The target is a STAS-like domain-containing protein from Gammaproteobacteria.

Target sequence: MSEKIAEFDIGIDFNAFPGGRFIADGPASGEEFRDQHLARLVAENDKVVIYFDNAMGYGSSFLEEAFGGLVRKKIIAREELLKKLDLRTEQDSVKNSVIEYIKKA

Starting nanobody, numbered sequentially along the chain: EVQLVESGGGLVQPGGSLRLSCAASGFTFDGGGASWVRQAPGKGLEWVSYINEDGSYTNYADSVKGRFTISRDNSKNTLYLQMNSLRAEDTASYYCAREDLSDNGKLVWGQGTLVTVSS

Structure prediction before any mutation:
């Protein structure tokens, strides 16, 4: 029985220039990324591989709303999300921030 | 009111250098990431460089790597772009864009400063 795995590259599949927190704050927001992509990915798959390094950079508001927001809005349980995500980046600060935002949400 | 003001643009010969500044007022500067974005005449926006809140991470478009350096001085609420070895294709209006953490990370944009590289 095969495990269902999805891969998603933020810079290529969403936007190379991630924005702020909410859709109301402008394009390519953390809210937009969560609602249009992340929520479905974590609901439909056993593992979700996220590639970070093809986007220019990430603000704290984007990362917290996208990833912390999954837990805060009860789309997926914290412990399940931590097990499901495979965060692919050479930027330790981004990876550590995402994990921290999920744990503190 | 939150404002960003770019300065340092002008006319320069190929191979020359310019230093752009972006001064922030009306919000706390110390919490957000920042970018330089440019728009050549008749073209779309091109993201040039990014720097995170404490300067520990920087990134550059391939077209400017090795020639441009982004930096920030949070004590002066100012973002900088040092542009060396300028080429004709660097001719553009250069905008700074800053994350305002007091307003949900909303991007604030400056009015732009024109850089013209011409022999």
């Amino acid at each position: 029985m095969s495990e269902k795995i999805a891969e998603f590259d933020i810079g290529i599949d969403f936007n190379a220039f991630p924005g702020g927190r909410f859709i109301a704050d402008g394009p390519a927001s953390g809210e937009e990324f969560r609602d249009q992509h992340l929520a479905r990915l974590v609901a439909e798959n056993d593992k979700v591989v996220i590639y970070f390094d093809n986007a220019m950079g990430y603000g704290s508001s984007f990362l917290e709303e996208a990833f912390g927001g999954l837990v805060r809005k009860k789309i997926i349980a914290r412990e399940e999300l931590l097990k499901k995500l495979d965060l692919r980046t050479e930027q330790d600060s981004v990876k550590n921030s995402v994990i921290e935002y999920i744990k503190k949400a | 009111e939150v404002q960003l003001v770019e300065s340092g643009g002008g006319l320069v010969q190929p191979g020359g250098s310019l230093r752009l500044s972006c001064a922030a007022s009306g919000f706390t500067f110390d919490g957000g990431g920042a970018s330089w974005v440019r728009q050549a005449p008749g073209k779309g926006l091109e993201w040039v460089s990014y720097i995170n809140e404490d300067g520990s991470y920087t990134n550059y478009a391939d077209s400017v790597k090795g020639r441009f350096t982004i930096s920030r001085d949070n004590s002066k609420n100012t973002l900088y772009l040092q542009m060396n070895s300028l080429r004709a294709e660097d001719t553009a209006s250069y905008y700074c864009a800053r994350e305002d953490l007091s307003d949900n990370g909303k991007l604030v944009w400056g009015q732009g400063t024109l850089v013209t590289v011409s022999s």

All structures and outcomes here come from computation, not from experiment.

The first mutant is Y57→S + N59→K, in the binder's CDR2 loop. Y57 rests against the target's Q91 and hydrogen-bonds to it, while N59 lies against the target's M56 and bonds to its backbone. For this mutant, predicted association is strongly disfavored relative to the starting design. No reliable bound arrangement emerges, and either the lost ring or the long, charged lysine could be responsible.

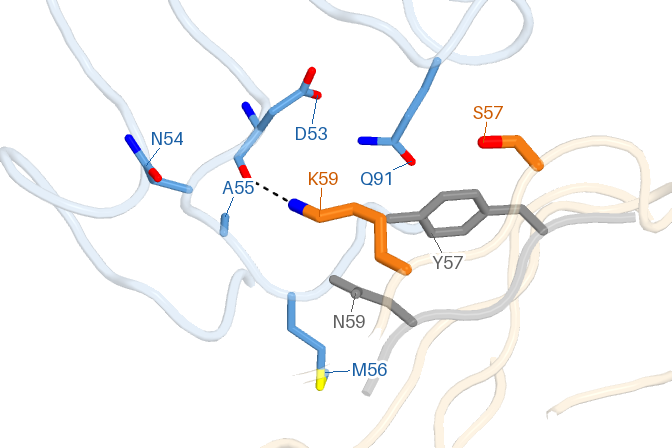
Y57→S + N59→K near target A55, M56 and Q91, with old side chains in gray, new ones in orange and target residues in blue. These views use one predicted model apiece and draw its polar contacts as dashes; the text counts only contacts that most of the models share.

Y57→F + N59→E changes the same partners of target Q91 and M56. Carrying this pair, the binder is expected to interact far more weakly than the starting design. Its placement is uncertain. Phenylalanine keeps the ring, which casts suspicion on the new charge at 59, but the two changes are not separated here.

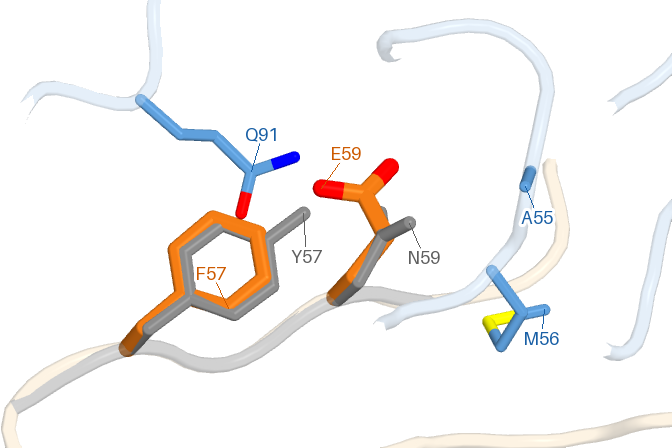
Y57→F + N59→E overlaid on the earlier pose, beside target A55, M56 and Q91.

N104→W alters a CDR3 asparagine that nestles against target R21 and F22 and makes a backbone-to-backbone hydrogen bond with R21. Predicted binding goes sharply downward. There is no dependable model of the new contacts, though tryptophan may be too bulky for a place where two backbones meet.

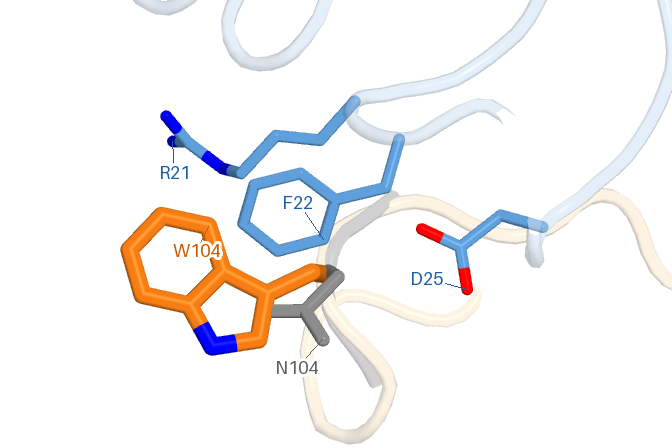
N104→W overlaid on the earlier pose, with target R21, F22 and D25.

N104→D gives that same neighbor of R21 and F22 a negative charge while keeping nearly the same shape. Affinity is estimated to be far lower than that of the starting design. The mutant finds no clear position on the target. Size cannot be the problem this time, and repulsion from the target's nearby D25 is a plausible cause.

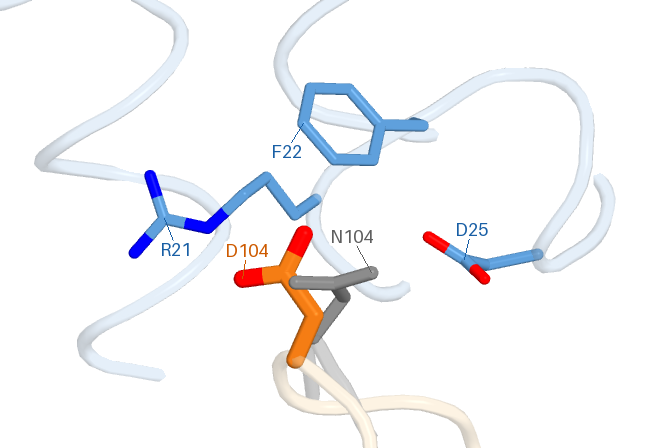
N104→D superimposed on the earlier pose, near target R21, F22 and D25.

Y50→F removes the hydroxyl from a CDR2 tyrosine that lies on target M56 and G57 and hydrogen-bonds to the backbone of target Y58. Predicted affinity increases, making this the best design so far. F50 gives up the bond but sits against all three residues. A partly buried hydroxyl has to shed water, and its bond may not have repaid that cost.

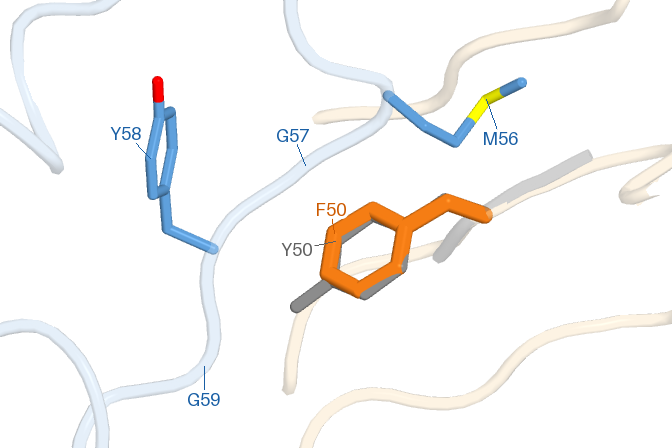
Y50→F beside target M56, G57, Y58 and G59.

With F50 carried forward, F50→S + N104→Y changes both the ring on target M56 to Y58 and the asparagine on target R21 and F22. Modelled association is heavily disfavored relative to the best design so far. No convincing complex forms. Serine probably leaves a gap while tyrosine may crowd its neighbors, and either could be enough.

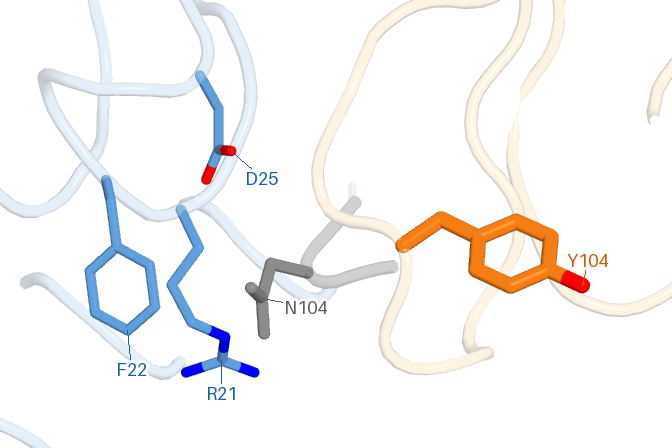
The N104→Y change laid onto the earlier pose, with target R21, F22 and D25.

Next comes Y57→T + E99→T. In the current design, Y57 simply leans on target Q91, while E99 in CDR3 touches target G59 and hydrogen-bonds to both the backbone and side chain of S61. The computed interaction is much weaker than that of the best design so far. The new contacts cannot be placed reliably, but threonine is shorter than both residues it replaces and may fail to reach their partners.

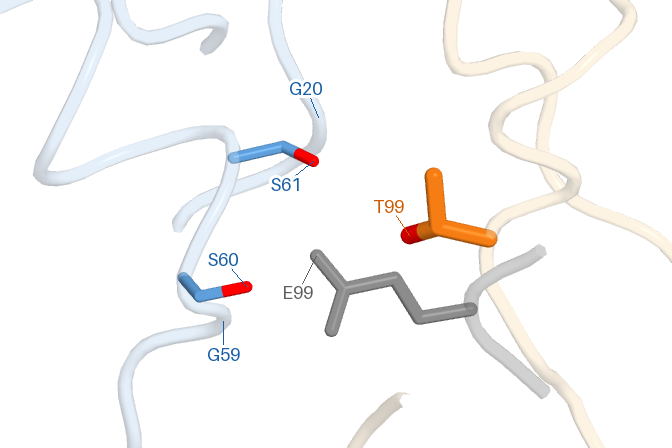
The E99→T change laid onto the earlier pose, among target G20, G59, S60 and S61.

G105→R replaces a CDR3 glycine that only grazes target G20 and S61. Predicted binding drops steeply, and no trustworthy pose remains. A glycine with little contact can still matter, perhaps by leaving room or by letting the loop bend in a way other residues resist.

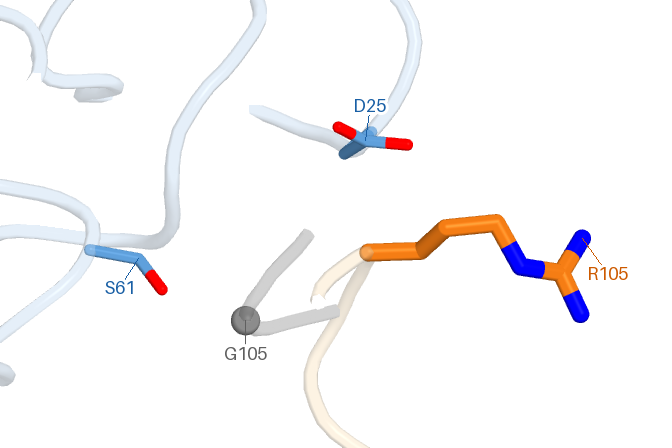
G105→R overlaid on the earlier pose, near target D25 and S61.

F50→I + L101→I puts isoleucine in place of the ring on target M56 to Y58 and of a CDR3 leucine that brushes target S60 and S61. Estimated affinity is far below that of the best design so far. The binding geometry is unresolved. Isoleucine branches close to the backbone and could fit poorly at either site.

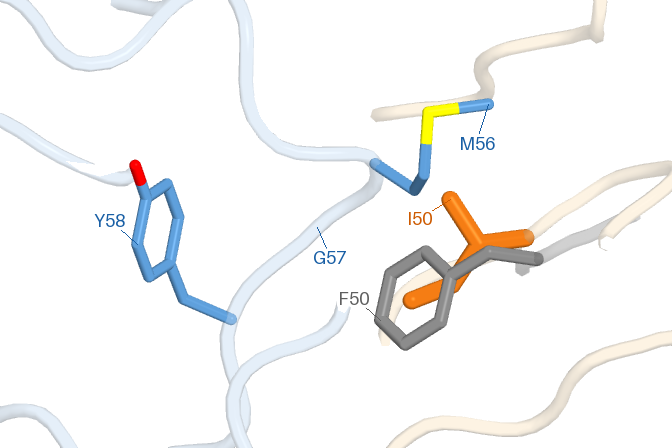
The F50→I change beside target M56, G57 and Y58.

F50→L changes only the side chain covering target M56, G57 and Y58. Predicted affinity decreases greatly, and the binder has no well-defined seat. Leucine is hydrophobic too, so the likely lesson is that this stretch needs a broad, flat ring over the backbone around G57.

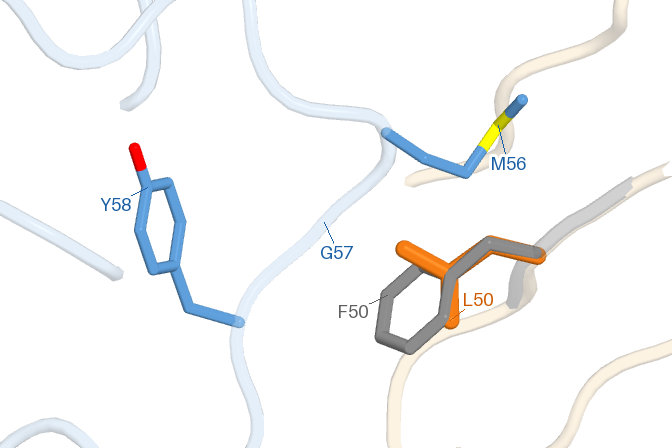
F50→L superimposed on the earlier pose, with target M56, G57 and Y58.

Y57→N + N104→M swaps the ring on target Q91 for a small amide, and the amide on target R21 and F22 for a flexible, nonpolar chain. Association is predicted to be strongly disfavored relative to the best design so far. With no reliable pose, the cause stays open, although the result fits a preference for a ring at 57 and asparagine at 104.

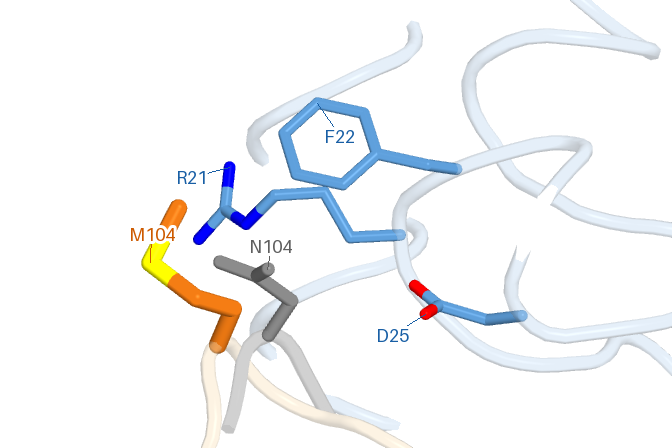
The N104→M change near target R21, F22 and D25.

F29→D + Y57→F changes a CDR1 residue with no lasting target contact, along with the tyrosine resting on target Q91. Carrying both, the binder forms a stronger predicted interaction and becomes the best design so far. D29 also makes no lasting contact, F57 stays on Q91, and the binder's E99 loses both hydrogen bonds to target S61. These contacts do not explain the gain, and neither change can take the credit alone. Still, phenylalanine is tolerated at 57 here, which adds to the suspicion on N59→E in the earlier pair.

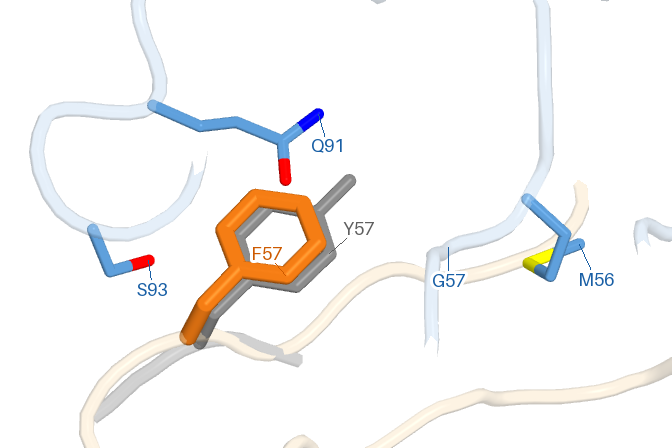
The Y57→F change with target M56, G57, Q91 and S93.

On the design that now holds D29, F50 and F57, F57→L replaces the ring against target Q91. Computed binding moves sharply downward. L57 still touches Q91, but elsewhere the binder's E53 loses a hydrogen bond to the backbone of target S60, and its K106 comes away from target D25. The ring may therefore help set the angle of the whole binder.

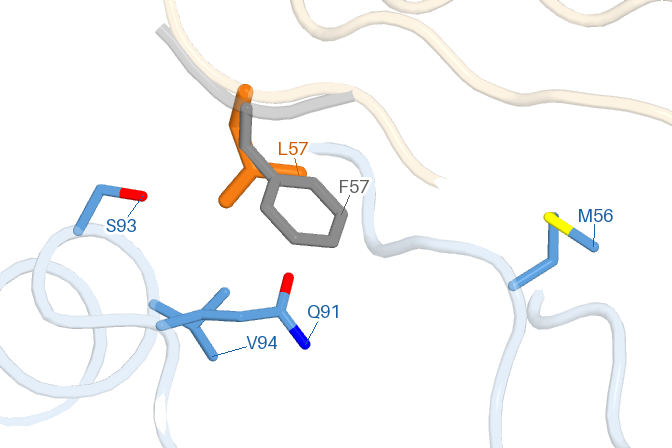
F57→L beside target M56, Q91, S93 and V94.

G33→P changes a CDR1 glycine that has no consistent contact with the target. Affinity is estimated to be higher than that of the best design so far, and the change is kept. P33 now presses against target G59, while the binder's framework residue W47 loses its contact with target M56. Proline probably helps by adding a small nonpolar surface, and it may also stiffen a run of three glycines.

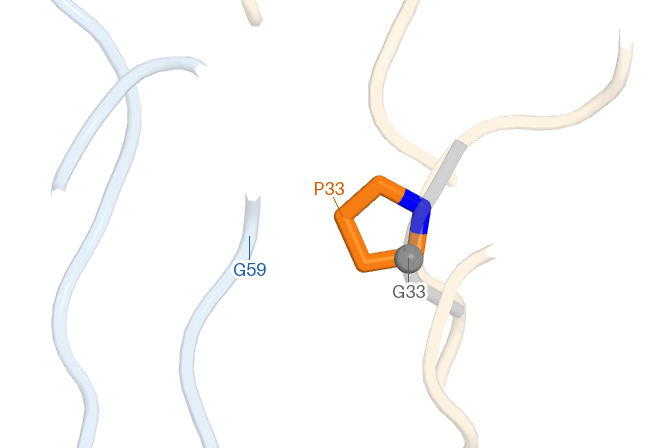
G33→P next to target G59.

With P33 in place, D103→N + G105→N neutralizes a binder aspartate close to the like-charged target D25 and adds a side chain to the glycine skimming target G20 and S61. Predicted affinity falls greatly, leaving no credible bound arrangement. Removing a repulsion would ordinarily help, so the lost glycine is the likelier culprit, in line with G105→R. The effect of D103→N alone is unknown.

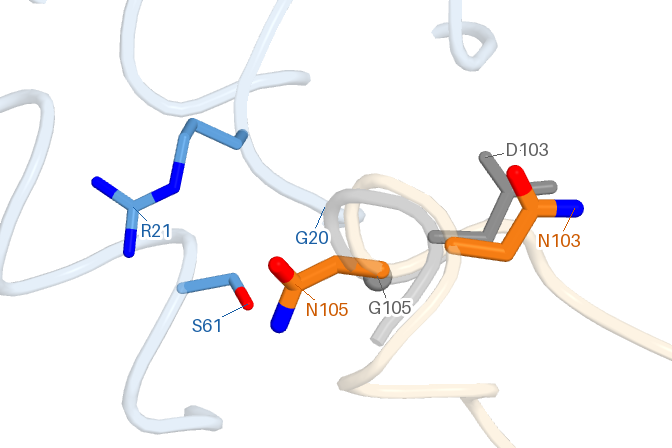
D103→N + G105→N overlaid on the earlier pose, near target G20, R21 and S61.

N59→S + G105→S shortens the asparagine bonded to the backbone of target M56 and enlarges the glycine near target G20 and S61. Modelled association is strongly disfavored relative to the best design so far. Locally, little looks amiss: S59 keeps both the bond and the packing with M56, S105 gains a hydrogen bond to S61, and the binder's W47 returns to M56. However, the binder's N104 loses its backbone bond to target R21, and both it and D103 part from target D25. Even a small side chain at 105 may shift CDR3, though a contribution from S59 cannot be excluded.

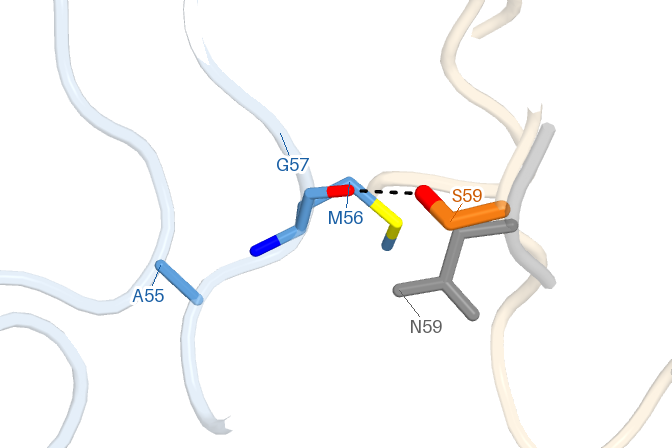
The N59→S change beside target A55, M56 and G57.

The best design overall carries F29→D + G33→P + Y50→F + Y57→F, and it is predicted to bind far better than the starting nanobody.

Final sequence: EVQLVESGGGLVQPGGSLRLSCAASGFTDDGGPASWVRQAPGKGLEWVSFINEDGSFTNYADSVKGRFTISRDNSKNTLYLQMNSLRAEDTASYYCAREDLSDNGKLVWGQGTLVTVSS

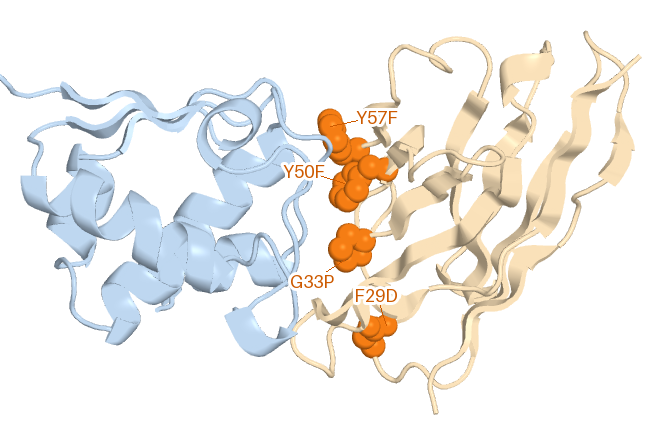
The whole final complex, with the target in pale blue, the binder in pale orange and the side chains that differ from the start as orange spheres.

Against this target, the predictions favor a binder that covers the loop from M56 to G59 with snug, mostly nonpolar surfaces. On the binder, that means phenylalanine at 50 across target M56, G57 and Y58, and proline at 33 against G59. An aromatic ring at 57 on target Q91 and the framework's W47 on target F17 flank this patch.

Around it, the favored design uses polar residues to hold the target's backbone: N59 bonds to target M56, E53 to S60, and N104, through its own backbone, to R21. The binder's N104 also rests on target F22 and joins K106 against D25. Asparagine at 104 and glycine at 105 fare better than every alternative tried. Asparagine is also the safest choice at 59, though it is only ever changed alongside another residue.

The predictions argue against trading the rings at 50 and 57 for aliphatic or small polar side chains, putting bulk or negative charge at 104, and adding a side chain at 105, even one that offers a new hydrogen bond.